Researcher: The site on our target, a Streptomyces thioredoxin family protein, mixes acidic and basic side chains with exposed hydrophobic ones. How can an antibody Fv satisfy the polar groups while covering the greasy patches?

The target sequence is: MKYASAVIEVNSVEQFSELLDTEPRLIVMFTATWCGPCRAIKPEFDRQSMEHGTVTFASVDIDRTPELARQFRIRQVPTFFAIVDGEQHDNFSGANWQRLDDMVHYLASH

The starting Fv is: VH: EVKLLESGPGLVAPSESLSITCTISGFSLTEHGVSWIRQPPGKGLEWLGVIVKAGRTYFNSLFKSRLSITRDNSKSQVFLEMDSLQTDDTAMYYCAKRYSGSGMDYWGQGTSVTVSS VL: EIVMTQSPKFMSTSIGDRVNITCKATQNGPFLITWYQQKPGQSPQALIFLNTVRFTGVPARFTGSGSGTDFTLTINNVKSEDLADYFCLQSNKSPHTFGSGTKLEIK

Computed backbone of the complex, before any changes:
Amino acid sequence: MKYASAVIEVNSVEQFSELLDTEPRLIVMFTATWCGPCRAIKPEFDRQSMEHGTVTFASVDIDRTPELARQFRIRQVPTFFAIVDGEQHDNFSGANWQRLDDMVHYLASH
Amino acid sequence: EVKLLESGPGLVAPSESLSITCTISGFSLTEHGVSWIRQPPGKGLEWLGVIVKAGRTYFNSLFKSRLSITRDNSKSQVFLEMDSLQTDDTAMYYCAKRYSGSGMDYWGQGTSVTVSS
Amino acid sequence: EIVMTQSPKFMSTSIGDRVNITCKATQNGPFLITWYQQKPGQSPQALIFLNTVRFTGVPARFTGSGSGTDFTLTINNVKSEDLADYFCLQSNKSPHTFGSGTKLEIK
Repeated sequence: MKYASAVIEVNSVEQFSELLDTEPRLIVMFTATWCGPCRAIKPEFDRQSMEHGTVTFASVDIDRTPELARQFRIRQVPTFFAIVDGEQHDNFSGANWQRLDDMVHYLASH
Repeated sequence: EVKLLESGPGLVAPSESLSITCTISGFSLTEHGVSWIRQPPGKGLEWLGVIVKAGRTYFNSLFKSRLSITRDNSKSQVFLEMDSLQTDDTAMYYCAKRYSGSGMDYWGQGTSVTVSS
Repeated sequence: EIVMTQSPKFMSTSIGDRVNITCKATQNGPFLITWYQQKPGQSPQALIFLNTVRFTGVPARFTGSGSGTDFTLTINNVKSEDLADYFCLQSNKSPHTFGSGTKLEIK
């Protein structure tokens, strides 16, 4: 079975703005290529993106798009934000599979 | 060209209800939400609430028990209802197109509402 | 409720000057700020969103900066048409709240 992902890679502040406007249920993962924990949880993030079509999954590489990382005050990677209709509802840092699952189910049910 | 136009009663007696219609053109209510804001004379802006493109509504908790926001997508109209008006509800009332989830990009010209006996 | 405190409340400046208007949140962010200009007798017009991004058609002399809880709108090379009230907005959390406002006057 081929691996698949519906995760949107965010490459600009403008692209992020469009997602905030168009996507009612958004989960954002801040990540970096040098981050071991990020690589460990990424397959689960990708898998969840295929299972929960009502939730939009986005990733932001903090080195590629540092302006967003500064605006969100990212101190640690991975960091996840749950956004409902443009409002920030929750966030956590670290490769925590249970917290990720809880956040995704929260977004899927709201 | 995006346009929003508020149409309201102008004058409302105390304890009565307010009804304002926002008529939009240049975008679809299924693509963007609409926010409601007011500005009392000589004062700052107060956010009242929003109806998002999916139809969900969010209200400023200071007004929540008195407010209703509804829409008719086929008529490109959004409606603000406010109950139990008092003189301090006198303000310019605006509707605005929701943008970026974080703000509003286009505003109507506003409609003046005066609450007076 | 998130209070957005603007400074200064009033400012008088000359054509060609640089002006800084600040907006500070009373609680931790991160906040994503929109800046508005309201000319006398008009409805507000959007200038900056997401702290730093100009809306289409906004002159480059308007710039936004800051992150977290402290934000600045800078007007370089002030022009007579910049006479207005300026407001910031946070819409990260309900209720959405505007800053207290800054009135800019031109000498």

Modeller: Every structure and binding effect here is a model prediction, not an experimental finding. Numbering is sequential along each chain, with HC for heavy and LC for light. Unprefixed residues are the target's.

Researcher: Is HC Y99M, in CDR-H3, worth pursuing for binding?

Modeller: No, it is predicted to bind worse. Tyrosine only grazes S17 and D21, and methionine grazes just D21. LC S94 gains a backbone hydrogen bond to E87, so the contacts don't readily explain the decline.

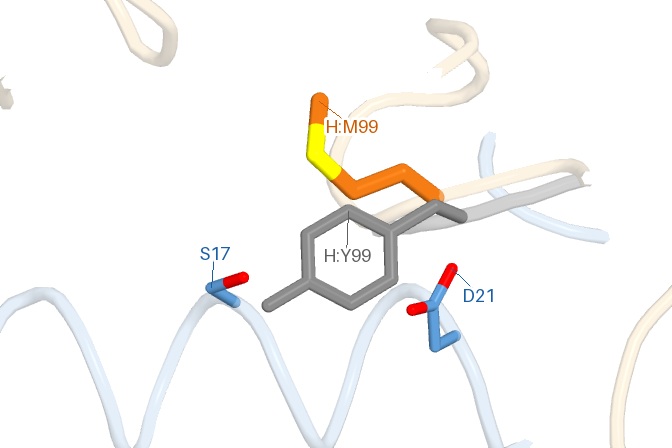
HC Y99M beside S17 and D21, with the old side chain gray, the new one orange and target residues blue. Here and below, any dashes link polar atoms that lie close in one sampled model; some don't hold up in repeat predictions, and the text doesn't count them.

Researcher: Is binding lower or higher after LC S94Y, in CDR-L3?

Modeller: Neither; it is predicted to be essentially the same. Serine hydrogen-bonds to E87. Tyrosine packs against E87, bonds to it through the main chain and reaches the backbone of D85. LC K93 adds contacts, but the bonds from LC H96 to E87 and LC T52 to E67 disappear. It looks like an even trade, and serine stays.

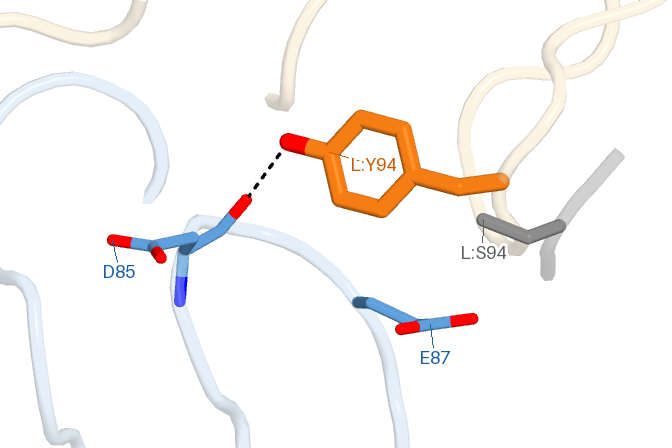
LC S94Y with D85 and E87.

Researcher: Rate HC S100L as a modification to binding.

Modeller: Very harmful, most likely. This CDR-H3 serine hydrogen-bonds to S17, on a target helix, while the leucine mutant has no reliable predicted placement. Leucine lacks the hydroxyl and probably needs more room than is available.

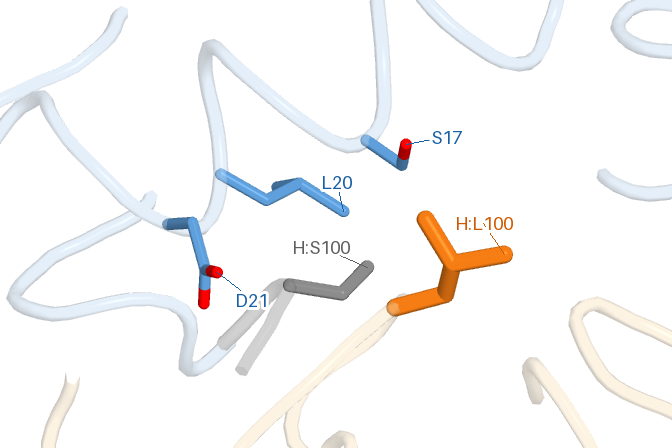
HC S100L with S17, L20 and D21.

Researcher: Is LC L32F predicted to be the better binder?

Modeller: No, predicted far worse. The CDR-L1 leucine rests against F72. Phenylalanine touches both F72 and L20, and LC P30 gains contact with Q88. The extra contacts don't explain the loss, though a rigid ring may fit poorly here.

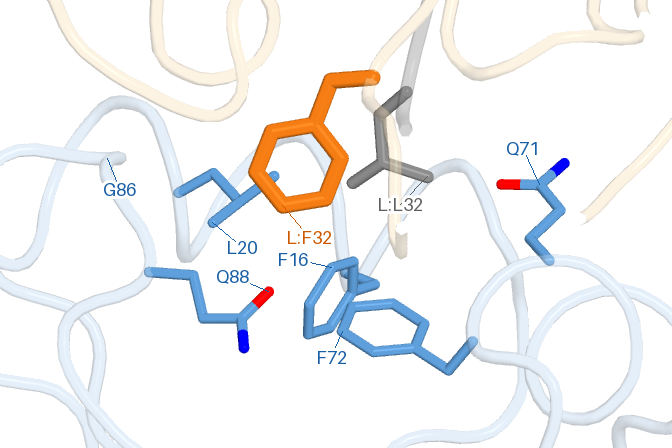
LC L32F among target residues including L20 and F72.

Researcher: Can HC G101H be regarded as beneficial for engaging the target?

Modeller: No, it is predicted to be severely detrimental. Glycine in CDR-H3 skims L20, D21 and G86, and with histidine the model cannot place the Fv confidently. The loop may need glycine's tiny size or its backbone freedom.

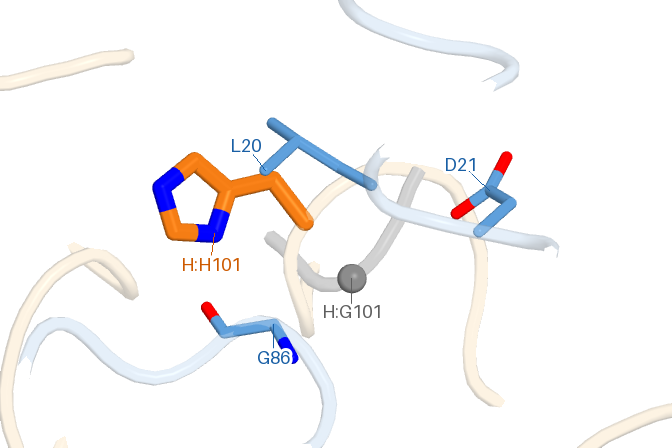
HC G101H with L20, D21 and G86.

Researcher: Describe the change in predicted affinity from HC H32Y.

Modeller: Predicted affinity falls. The CDR-H1 histidine hydrogen-bonds to D21, whereas tyrosine only brushes it. The longer side chain probably misplaces its donor, and new packing between LC N92 and Q88 doesn't compensate.

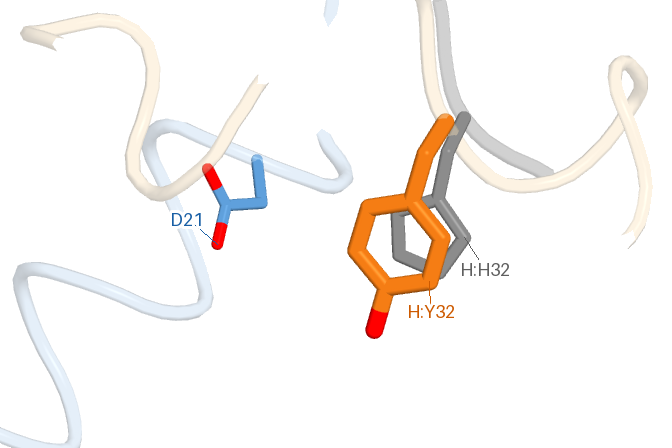
HC H32Y beside D21.

Researcher: Is HC G101R worth pursuing?

Modeller: No, it is predicted to bind far worse, with no dependable binding arrangement. A positive charge near D21 sounds attractive, but arginine, like histidine, puts bulk where glycine lies close to the target.

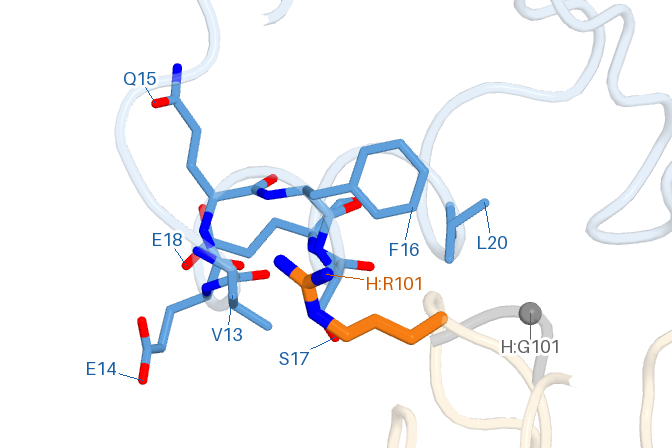
HC G101R, overlaid on the working design's pose, with target residues including S17, E18 and L20.

Researcher: Is binding lower or higher after LC P30G?

Modeller: Much lower, by prediction. This CDR-L1 proline nestles against F72 and F81 while its backbone hydrogen-bonds to Q88. The glycine mutant finds no convincing pose, plausibly because it loses both the hydrophobic ring and the stiffness that shapes the loop.

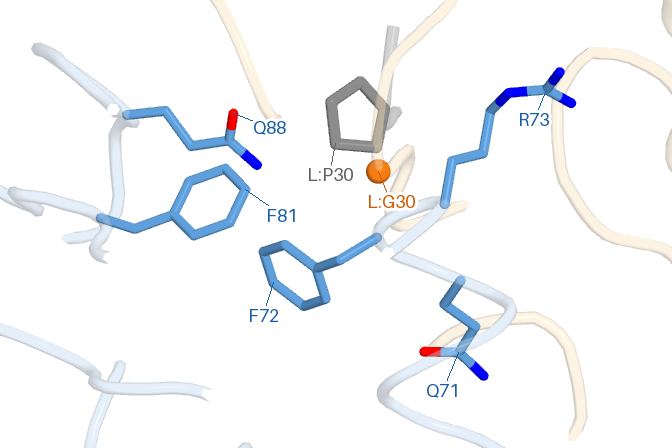
LC P30G with target residues including F72, F81 and Q88.

Researcher: Rate LC N92Q, in CDR-L3.

Modeller: Harmful, most likely, according to the model. Both residues make the same main-chain hydrogen bond with Q88. However, LC S94 loses its bond to E87, while LC H96 gains packing there. The extra methylene may unsettle the loop.

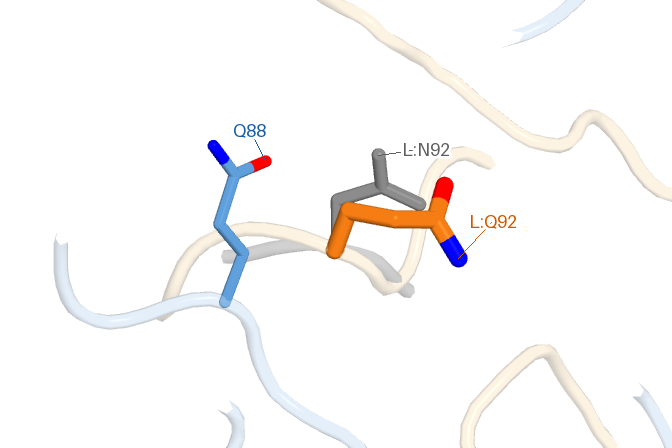
LC N92Q beside Q88.

Researcher: Is HC Y99E predicted to be the better binder?

Modeller: No, predicted far worse. Light contact with S17 and D21 gives way to a carboxylate near the negative D21, which suggests repulsion. LC T52 also loses its bond to Q71 and LC V53 its packing against V13, although LC S94 gains a backbone bond to E87.

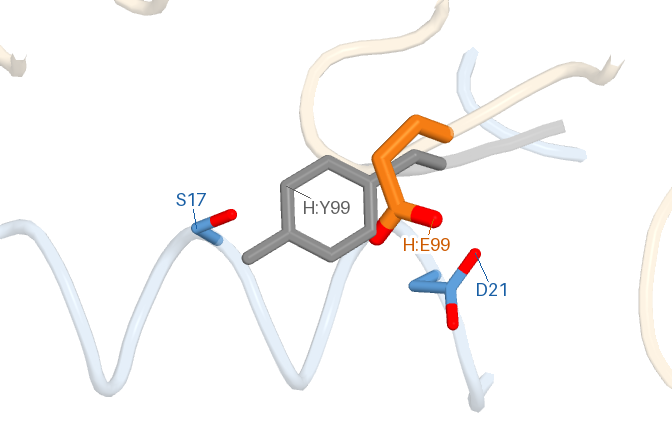
HC Y99E with S17 and D21.

Researcher: Can HC S100R be regarded as beneficial?

Modeller: No, it is predicted to be strongly detrimental. Serine's bond to S17 gives way to a complex the model cannot settle on. Arginine could complement the helix's acids, so its resemblance to the leucine mutant points toward crowding.

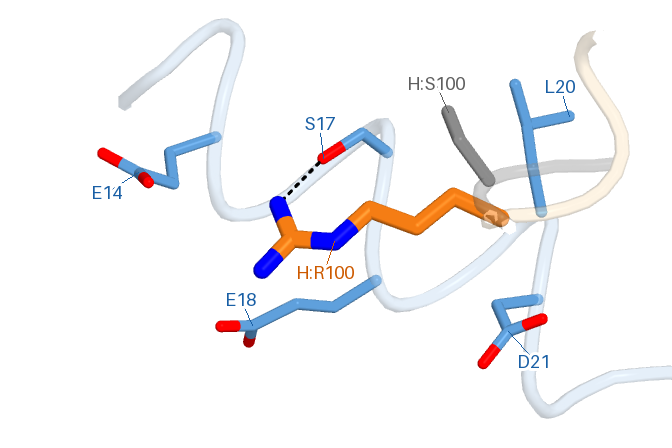
HC S100R with E14, S17, E18, L20 and D21.

Researcher: Describe the change in predicted affinity from LC V53N.

Modeller: Predicted affinity rises, and this mutant becomes the working design. Valine and asparagine both pack against V13 from CDR-L2, so their contacts don't explain the gain. An amide may better suit surroundings that include E14 and E67.

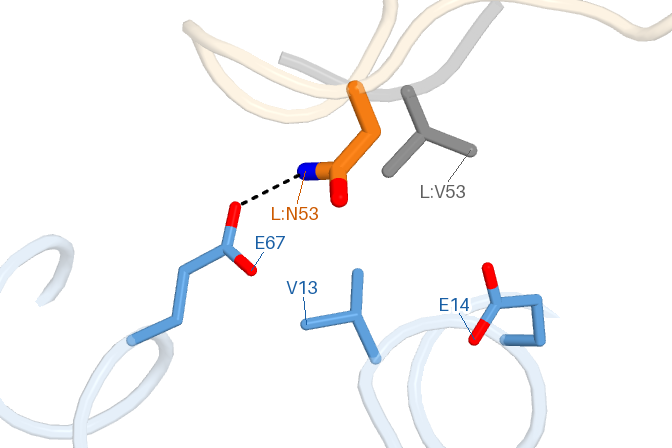
LC V53N with V13, E14 and E67.

Researcher: Is LC T52M worth pursuing on that background?

Modeller: No, it is predicted to bind far worse. The CDR-L2 threonine hydrogen-bonds to E67 and Q71, while methionine merely leans on R70. The working design's backbone bonds from HC S100 and HC G101 to D21 also go, though HC H32 regains its bond there. The hydroxyl seems to help position the whole Fv.

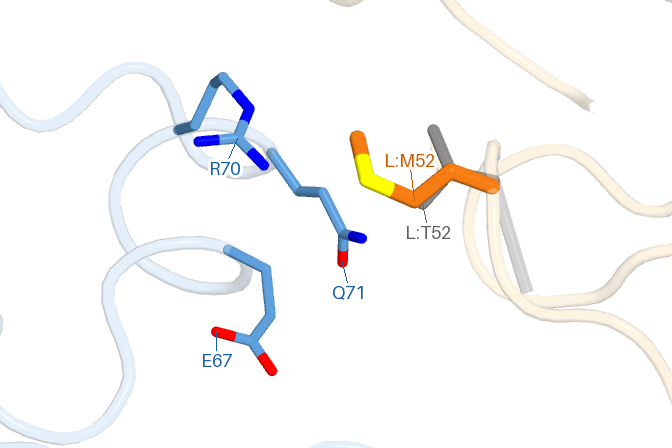
LC T52M with E67, R70 and Q71.

Researcher: Is binding lower or higher after HC Y99R?

Modeller: Lower, in the prediction. Like tyrosine, arginine only skims S17 and D21, forming no salt bridge. HC H32 bonds to D21, but HC G101 loses its backbone bond to it. Opposite charge apparently offers little without suitable geometry.

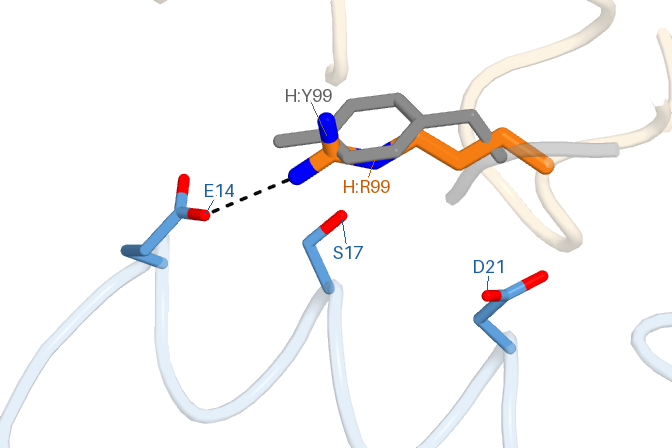
HC Y99R with E14, S17 and D21.

Researcher: Rate LC P30F.

Modeller: Very harmful, most likely, in the model. Phenylalanine packs against F72 and Q88 but gives up proline's F81 contact and backbone bond to Q88. LC L32 leaves F72 and LC T52 loses Q71, despite new contacts with R70 and R73. Taken with the glycine mutant, this suggests that proline's shape matters beyond its hydrophobicity.

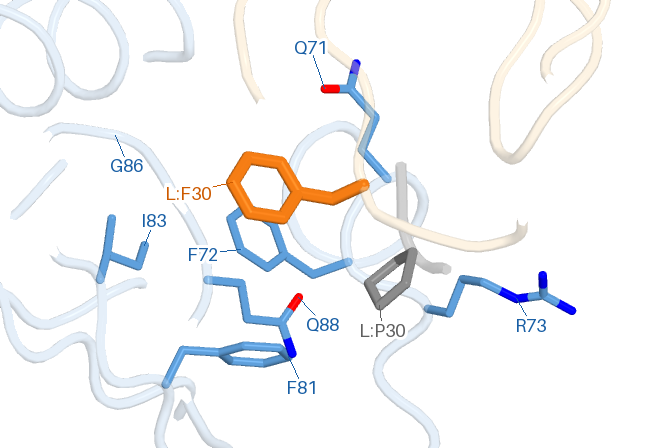
LC P30F with target residues including F72, F81 and Q88.

Researcher: Is HC S100D predicted to be the better binder?

Modeller: No, predicted far worse. Serine bonds to S17 and, through its backbone, to D21, while aspartate yields no trustworthy pose. It brings negative charge to an acidic helix and, like leucine and arginine, is larger than serine.

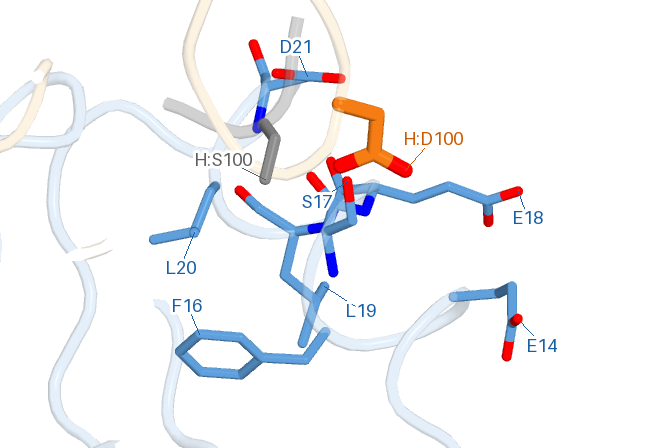
HC S100D, overlaid on the working design's pose, with target residues including S17, E18 and D21.

Researcher: Can HC Y99S be regarded as beneficial?

Modeller: Yes, it is predicted to be beneficial, and it joins LC V53N in the working design. Serine itself hardly meets D21 and drops tyrosine's slight contact with S17. But HC S102 gains hydrogen bonds to the L20 backbone and to D21, and LC S67 gains one to R73, while HC S100 loses its bond to S17. A small residue probably lets CDR-H3 settle against the helix in a way that tyrosine, methionine, glutamate and arginine do not.

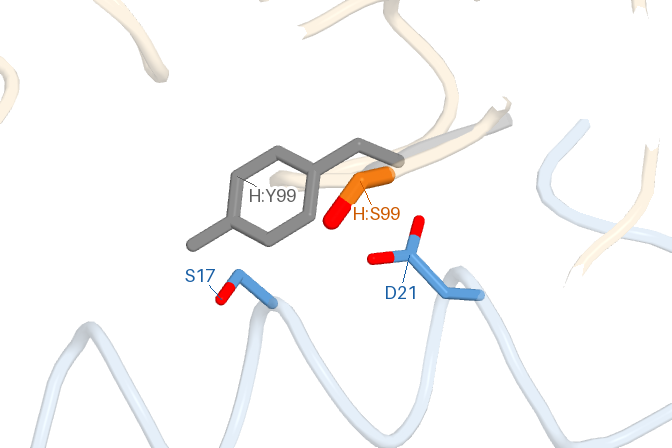
HC Y99S with S17 and D21.

Researcher: Describe the change in predicted affinity from LC S91T.

Modeller: Predicted affinity rises, so the working design takes this substitution too. Serine and threonine both make only glancing contact with G86 and E87, leaving the gain unexplained. The added methyl may steady CDR-L3.

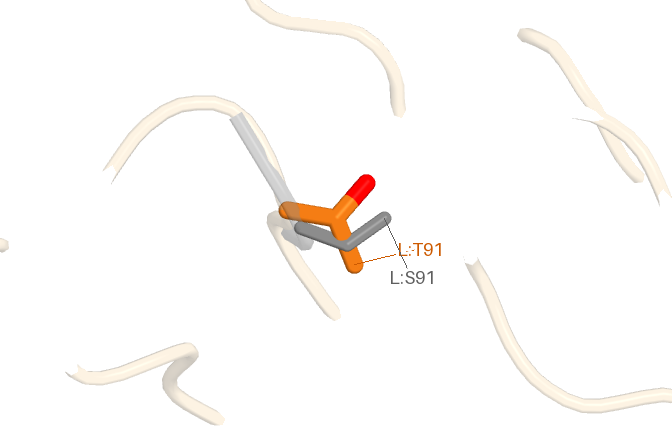
LC S91T, with no target residue near enough to be drawn.

Researcher: Which design comes out best overall?

Modeller: The one combining HC Y99S, LC V53N and LC S91T. It is predicted to bind far better than the starting Fv, with a confidently modelled interface.

Its sequence is: VH: EVKLLESGPGLVAPSESLSITCTISGFSLTEHGVSWIRQPPGKGLEWLGVIVKAGRTYFNSLFKSRLSITRDNSKSQVFLEMDSLQTDDTAMYYCAKRSSGSGMDYWGQGTSVTVSS VL: EIVMTQSPKFMSTSIGDRVNITCKATQNGPFLITWYQQKPGQSPQALIFLNTNRFTGVPARFTGSGSGTDFTLTINNVKSEDLADYFCLQTNKSPHTFGSGTKLEIK

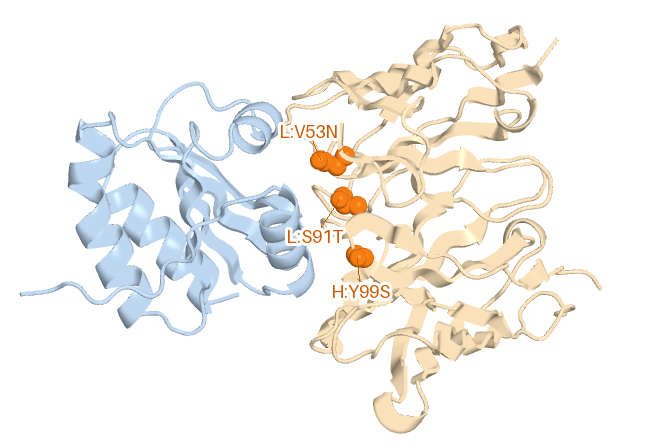
The whole final complex, with the target pale blue, the binder pale orange and side chains that differ from the start as orange spheres.

Researcher: So what does this target want from a binder?

Modeller: The predictions favor a compact CDR-H3, with serines at HC 99, 100 and 102 and glycine at HC 101, offering backbone hydrogen bonds to D21. Histidine is preferred to tyrosine at HC 32. The hydrophobic patch suits proline at LC 30 against F72 and F81, and leucine at LC 32 against F72.

Polar partners hold the edges: the LC T52 hydroxyl for E67 and Q71, LC S94 and LC H96 for E87, and the LC N92 backbone for Q88. Asparagine at LC 53 and threonine at LC 91 are favored, for less clear reasons. D85 meets a salt bridge from HC R56 and hydrogen bonds from HC Y58 and HC R98, though no substitution tests these.

The predictions argue against larger side chains at HC 100 and 101, acids near D21, aromatic rings at LC 30 and 32, and giving up the hydroxyl at LC 52. They favor small residues that let the loops fit closely over bulky ones that simply reach more of the target.